# A nanobody against a YdhG-like protein

The nanobody covers a mostly helical surface, with an adjoining loop, on a YdhG-like domain-containing protein from Actinomycetes. The patch mixes charged and hydrophobic side chains. All structures and binding outcomes here come from computation, and none has been measured.

Target sequence: MNPEVQTLLARQSPAVAETAWRAVGLILELYPDAVVTVDGGDIGFGSGTGYRGLVFVLSPHTSWVTLGLANGATLPDPSGLLQGKGKVHRHVKLHTPSDVDRPALRAVMGEALARQA

Starting nanobody: DVQLVESGGGVVQPGGSLRLSCVASGYTFGINAIGWYRQAPGKEREKVAHITRDGMIFYADSAKGRFTISRDESKNTVYLQMNSLRPEDTAAYYCRAYIRELLVDYWGQGTLVTVSS

Co-folded model of the target and the binder:
Amino acid sequence: MNPEVQTLLARQSPAVAETAWRAVGLILELYPDAVVTVDGGDIGFGSGTGYRGLVFVLSPHTSWVTLGLANGATLPDPSGLLQGKGKVHRHVKLHTPSDVDRPALRAVMGEALARQA
Amino acid sequence: DVQLVESGGGVVQPGGSLRLSCVASGYTFGINAIGWYRQAPGKEREKVAHITRDGMIFYADSAKGRFTISRDESKNTVYLQMNSLRPEDTAAYYCRAYIRELLVDYWGQGTLVTVSS
């Protein structure tokens, strides 16, 4: 595992760290060739370093983890999972490990990957 | 541990078809994603396709419309049906399995595909 991820998540509460690690596992299941970066307290998953080619971002908070979808504004969201008002980005708040396991989340993440050429 | 054995490679003419097989053994109930990568001479290894345990399928652009990934759970086998083969598909093809619980990948030894007239 990228040691910067371990360092970042070790600073979080056990509950937030558990949720974050479950989300990392899900992302790598769907996107196994992701380049994993850590910057400013966030974990980026994309085709390269920095903001270019980002698909997903995990952002730990005091009591939840935000899963960001870098180009989420155009995704179909029939379950109403996506939050955010910006032009491009959307996010989902993950309060527990079971929030990571929702089939609707996997579906929207799969669509995000299908649209990244 | 997981062991992966690829087969089905060979020499075919342009426009031909091949079916690759990857047989998994060992800790196979832990596999959450399995798929195919290829490496042409002088090029970096690239994803071709992968399938998740719950049946989500992802293709690289170069594979869409010509290649089909599938699996037979009863045989712990994943297939790559390659149609309309072109000389640029010439590569070593590798099976990759991902275990989410452990955050690790396993690789096969590869099977060679040569497309030439």

Residues are numbered sequentially along each chain, without an antibody numbering scheme. Every change is made in the binder, and each round is compared with the reference, the best design up to that point.

1. In the computational model, does R100S tighten or loosen the complex? It loosens it greatly. Arg100, in the binder's CDR3, forms salt bridges with target Glu29 and Asp101 and lies against Gly25, Leu26 and Glu29. Serine keeps only the Gly25 contact. New bonds to target Asp33 appear elsewhere, but two hydrogen bonds to the target backbone disappear. Arginine's reach and charge seem to outweigh its closeness to the target's positive Arg22 and Arg106.

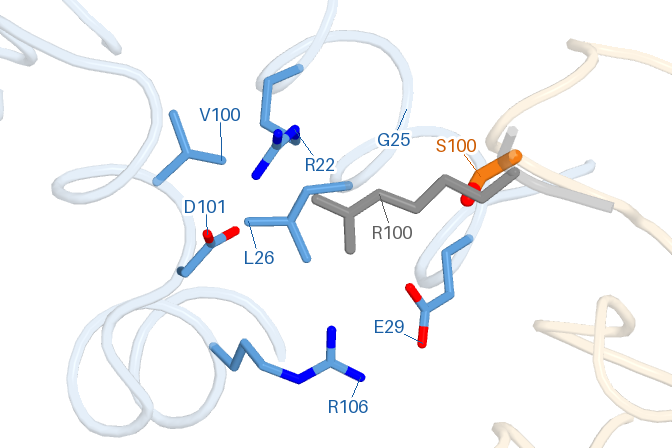
R100S beside target Gly25, Leu26, Glu29 and Asp101, with the old side chain in gray, the new one in orange and target residues in blue. Each close-up shows one of several predicted models, with close polar atoms joined by dashes; a bond that most other predictions lack is treated as absent in the text.

2. Is the variant with T52V, R53V and L103R a better predicted binder than the reference? No, it is far worse. In CDR2, Val52 rests against target Glu29 and Leu30, which threonine only grazes, and position 53 still just brushes Glu29. In CDR3, Arg103 keeps leucine's contact with target Trp21. However, binder Ala33 loses its contact with Glu29, and binder His50 its hydrogen bond to that residue's backbone. These losses may matter, but no single change can be blamed.

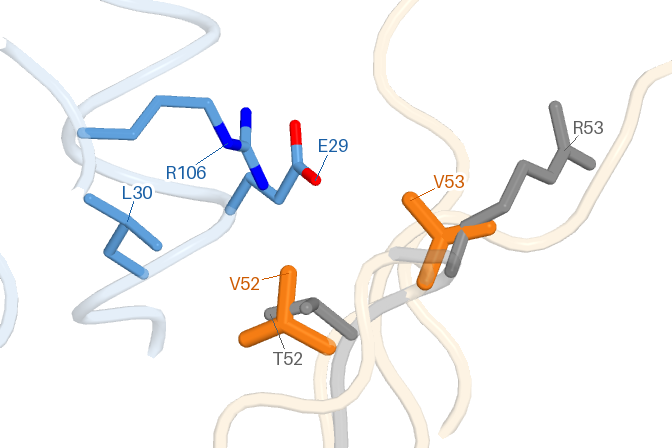
T52V and R53V with target Glu29, Leu30 and Arg106.

3. How would you describe the predicted impact of Y98F on binding? Positive, and this variant becomes the reference. Tyr98, in CDR3, sits against target Leu28 and Glu29 and hydrogen-bonds to the Gly25 backbone. Phenylalanine gives up that bond and keeps the packing. Perhaps the bond does not repay the cost of stripping water from the hydroxyl.

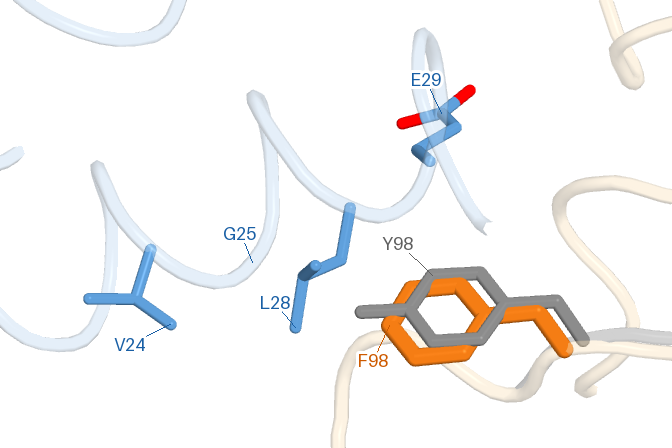
Y98F with target Val24, Gly25, Leu28 and Glu29.

4. Do N32F, R100K and L103K together tighten or loosen the modelled complex? They loosen it severely, leaving no reliable placement of the binder. In the reference, Asn32 of CDR1 touches target Glu29, Arg100 makes its salt bridges and Leu103 meets target Trp21. Lysine keeps the charge at position 100 but lacks arginine's broad hydrogen-bonding head, one possible cause among three.

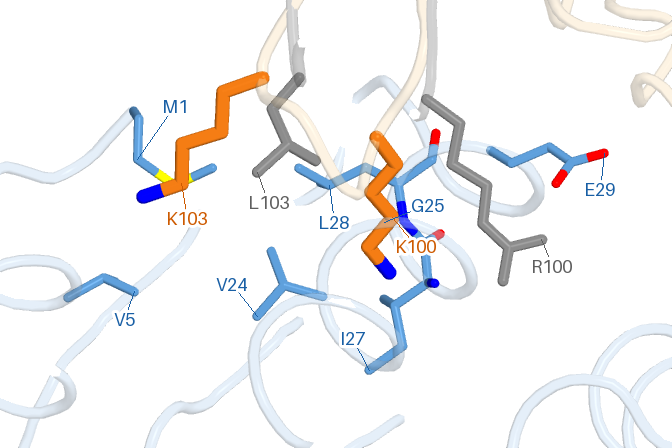
R100K and L103K, laid onto the earlier design's pose, with target Val24, Gly25, Leu28 and Glu29.

5. Would you agree that F29S improves predicted binding? No, it is about equal, and the reference stays. Neither phenylalanine nor serine at this CDR1 position holds a steady contact with the target, which fits the outcome.

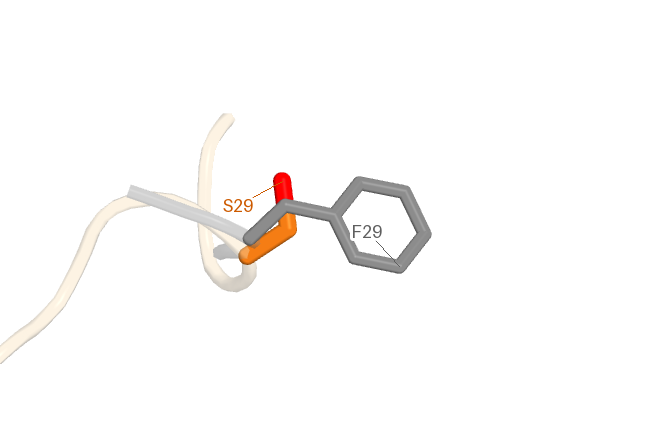
F29S, with no target residue close enough to draw.

6. What is the likely effect of F29S combined with E101F? Negative, the model predicts. Neither position touches the target steadily, before or after. Elsewhere, binder Tyr37 loses contact with target Asp33, and binder Arg96 loses its hydrogen bond to the backbone of target Pro32. Since F29S alone is neutral, suspicion falls on the CDR3 change, E101F.

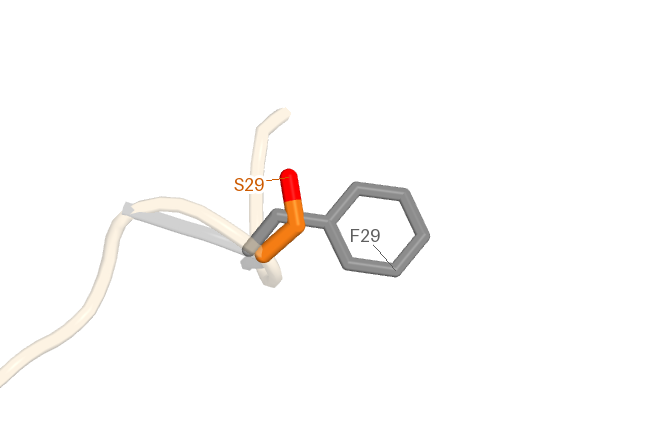
F29S in the two-change variant, with no target residue near enough to show.

7. In the model, do D54E, R96G and R100S strengthen or weaken the complex? They weaken it greatly, and no dependable pose emerges. In the reference, Asp54 of CDR2 pairs with target Arg106, and Arg96 of CDR3 contacts target Pro32. Glutamate lengthens the first side chain, and glycine removes the second. R100S is already very damaging alone in round 1, so little can be learned about its companions.

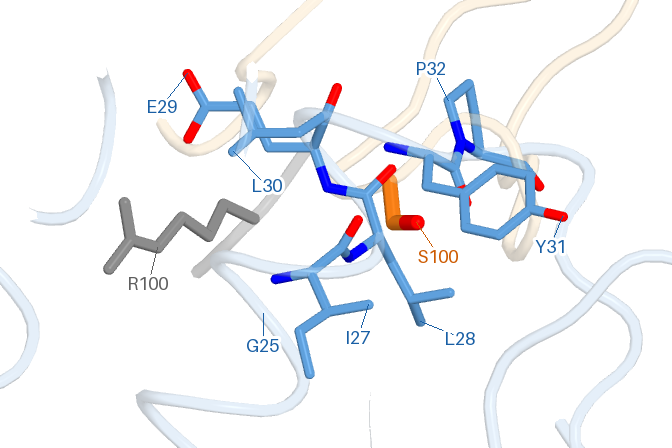
R100S, laid onto the earlier design's pose, with target Gly25, Leu28, Glu29 and Leu30.

8. Should the variant with H50I, F58V and R100F be expected to outdo the reference? No, it is predicted to bind far worse, and its position on the target is uncertain. In CDR2, His50 normally hydrogen-bonds to the backbone of target Glu29 and Leu30, while Phe58 covers Leu30, Gly110 and Leu113. Isoleucine cannot make those side-chain bonds, valine offers less surface, and Phe100 cannot form salt bridges. Any of these could contribute.

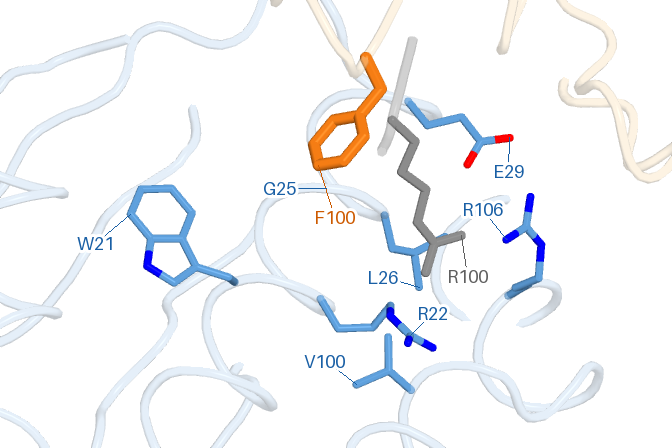
R100F with target Arg22, Gly25, Leu26, Glu29 and Arg106.

9. How do R53F, F98M and R100Y affect computed binding? Very negatively, with no trustworthy pose. Binder Arg53 only skims target Glu29 in the reference, but the other changes remove the ring against target Leu28 and the charge that pairs with Glu29 and Asp101. Losing Arg100 is a plausible cause, though it is not isolated here.

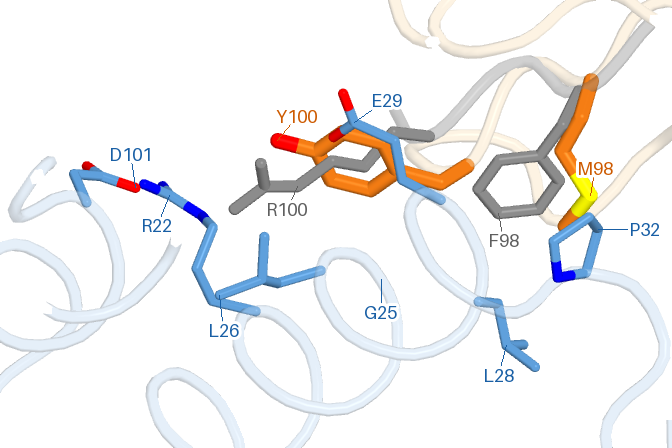
R100Y and F98M with target Gly25, Leu26, Leu28, Glu29 and Asp101.

10. Does E101F on its own tighten or loosen the modelled complex? It loosens it sharply, supporting the suspicion from round 6. Neither binder Glu101 nor its replacement makes a steady target contact, so the contacts do not explain the loss. An effect on CDR3's shape or charge is possible.

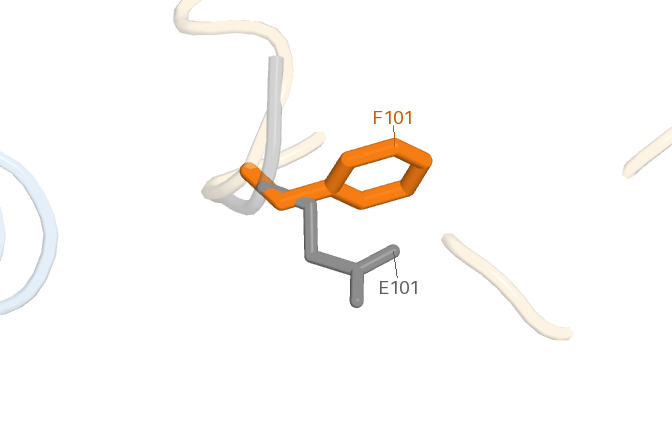
E101F, with no target residue within drawing range.

11. Is the variant with F29S, N32S and I99N a better predicted binder? Yes, and all three changes enter the reference. Binder Ser32 touches target Glu29 as asparagine does, while positions 29 and 99 make no lasting contact. Binder Thr52 settles against Glu29, Ala33 leaves it, and contacts with target Pro32 and Asp33 weaken. The contacts offer no clear reason for the gain. F29S alone is neutral, so the other changes, or the combination, probably account for it.

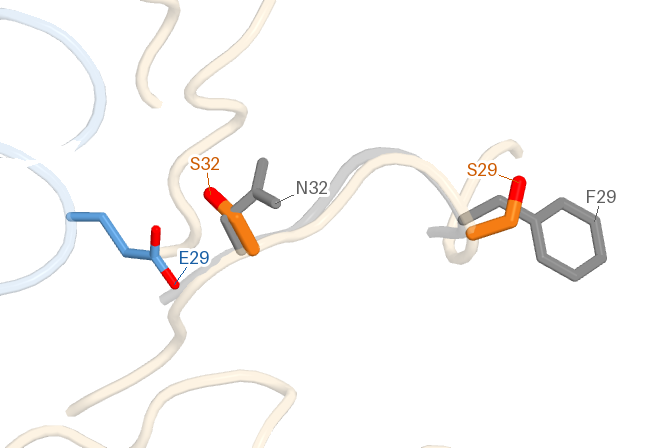
N32S and F29S with target Glu29.

12. How would you describe the predicted impact of F58Q? Negative. Binder Phe58 lies across target Leu30, Gly110 and Leu113, and glutamine trades that packing for a hydrogen bond to the Leu30 backbone. This nonpolar patch appears to reward coverage by a hydrophobic ring more than a polar bond.

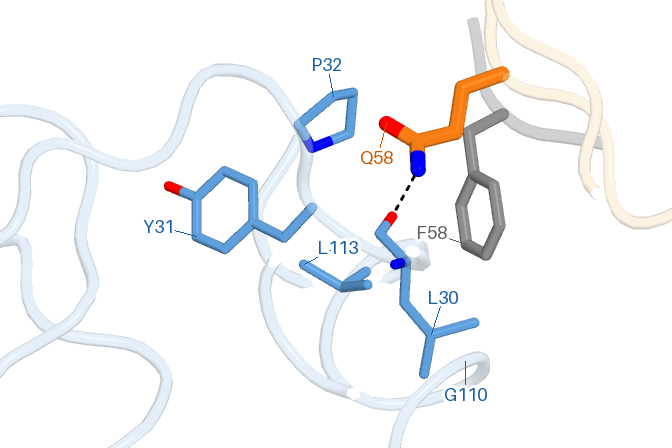
F58Q with target Leu30, Gly110 and Leu113.

13. In the model, do F58Y, R100K and L103I tighten or loosen the complex? They loosen it considerably. Binder Tyr58 leaves the hydrophobic patch for target Arg106, and Lys100 holds no steady contact despite its charge. Ile103 reaches target Val24 as well as Trp21, but binder His50 loses its contact with target Pro32 and its bond to Glu29. The losses at positions 58 and 100 are likely contributors, though they cannot be separated.

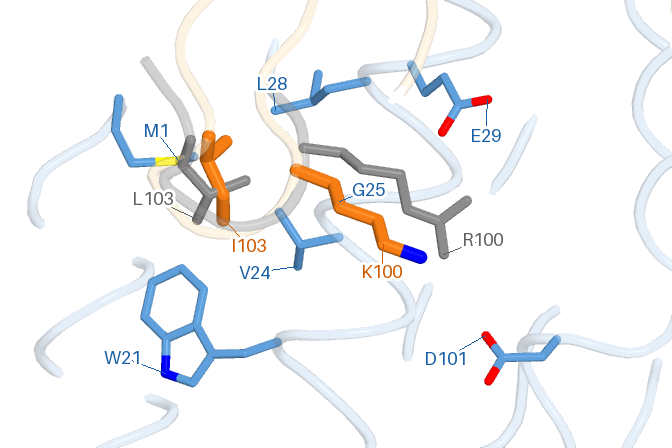
R100K and L103I with target Trp21, Val24, Gly25, Glu29 and Asp101.

14. Would you expect H50L with D54Q to beat the reference? No, predicted binding is far worse, and the binder shifts on the target. Binder Leu50 touches target Leu30 but lacks histidine's backbone hydrogen bonds and Pro32 contact. Neutral Gln54 escapes aspartate's repulsion from target Glu29 but gives up the salt bridge to Arg106, which it now hardly reaches. These polar links may together hold CDR2 in place.

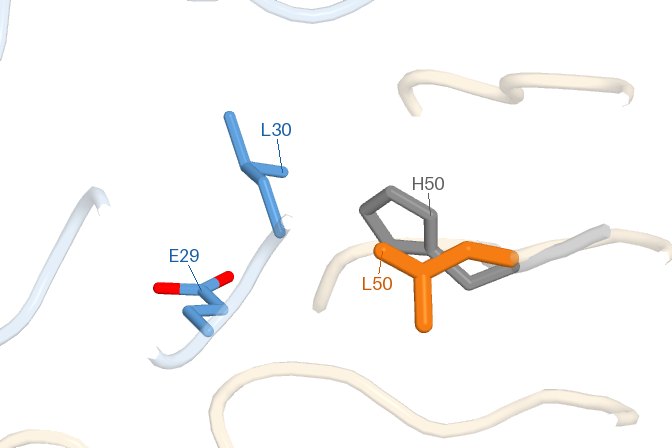
H50L, with the old binder laid onto the new pose, beside target Glu29 and Leu30.

15. What do S32D, D54R and F58E do to computed binding? They harm it greatly, and the model cannot place the binder with confidence. Judging from the reference, binder Asp32 would put a negative charge beside target Glu29, Arg54 would face the positive Arg106, and Glu58 would bring charge onto the hydrophobic patch. Each is a plausible mismatch.

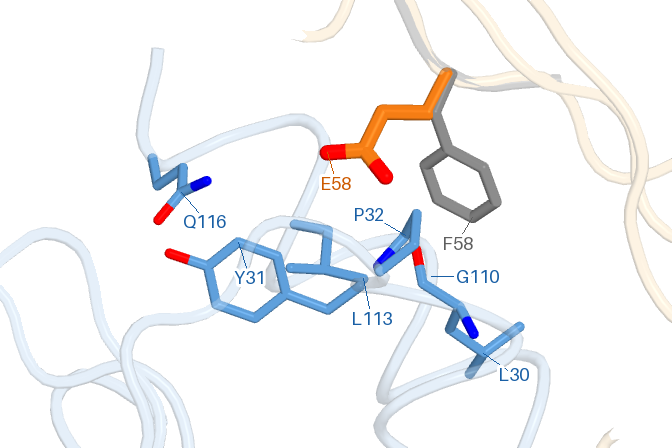
F58E, laid onto the earlier design's pose, with target Leu30, Gly110 and Leu113.

16. Do R96K and L102R tighten or loosen the modelled complex? They tighten it, and both CDR3 changes are kept. Binder Lys96 only brushes target Pro32, as arginine does in the reference, and position 102 has no steady contact either way. The contacts leave the gain unexplained, and neither change can take sole credit.

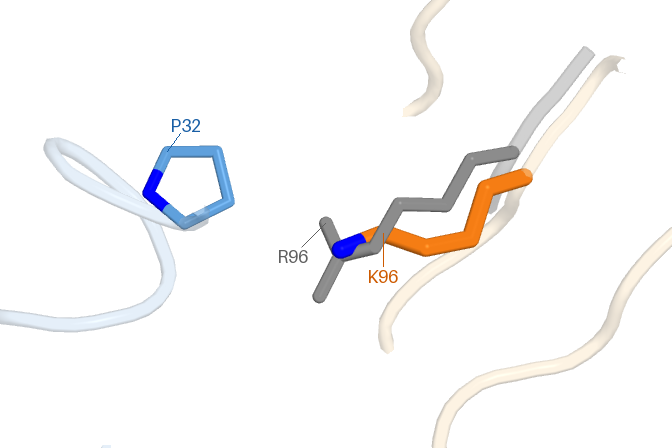
R96K with target Pro32.

The round 16 design is the best overall, carrying F29S, N32S, R96K, Y98F, I99N and L102R. It is predicted to bind far better than the starting nanobody, with a confidently modelled interface.

Final nanobody: DVQLVESGGGVVQPGGSLRLSCVASGYTSGISAIGWYRQAPGKEREKVAHITRDGMIFYADSAKGRFTISRDESKNTVYLQMNSLRPEDTAAYYCKAFNRERLVDYWGQGTLVTVSS

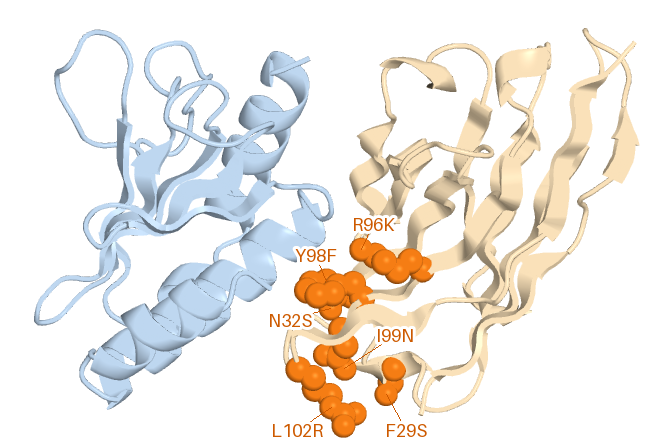
The final complex, with the target in pale blue, the binder in pale orange and side chains that differ from the start as orange spheres.

What does this target want from a binder? The predictions favor arginine at binder position 100, bridging target Glu29 and Asp101; every variant that replaces it fares far worse. They favor phenylalanine at 58, over target Leu30, Gly110 and Leu113, and at 98, against Leu28 and Glu29. With less direct evidence, they support binder His50 bonding to the target backbone, Asp54 pairing with target Arg106, and Leu103 against target Trp21 and Val24.

In the final model, binder Glu101 also forms a salt bridge with target Arg22, and framework Lys47 forms one with target Asp33. The predictions argue against phenylalanine at binder position 101, a polar side chain at 58, and treating lysine as a stand-in for Arg100.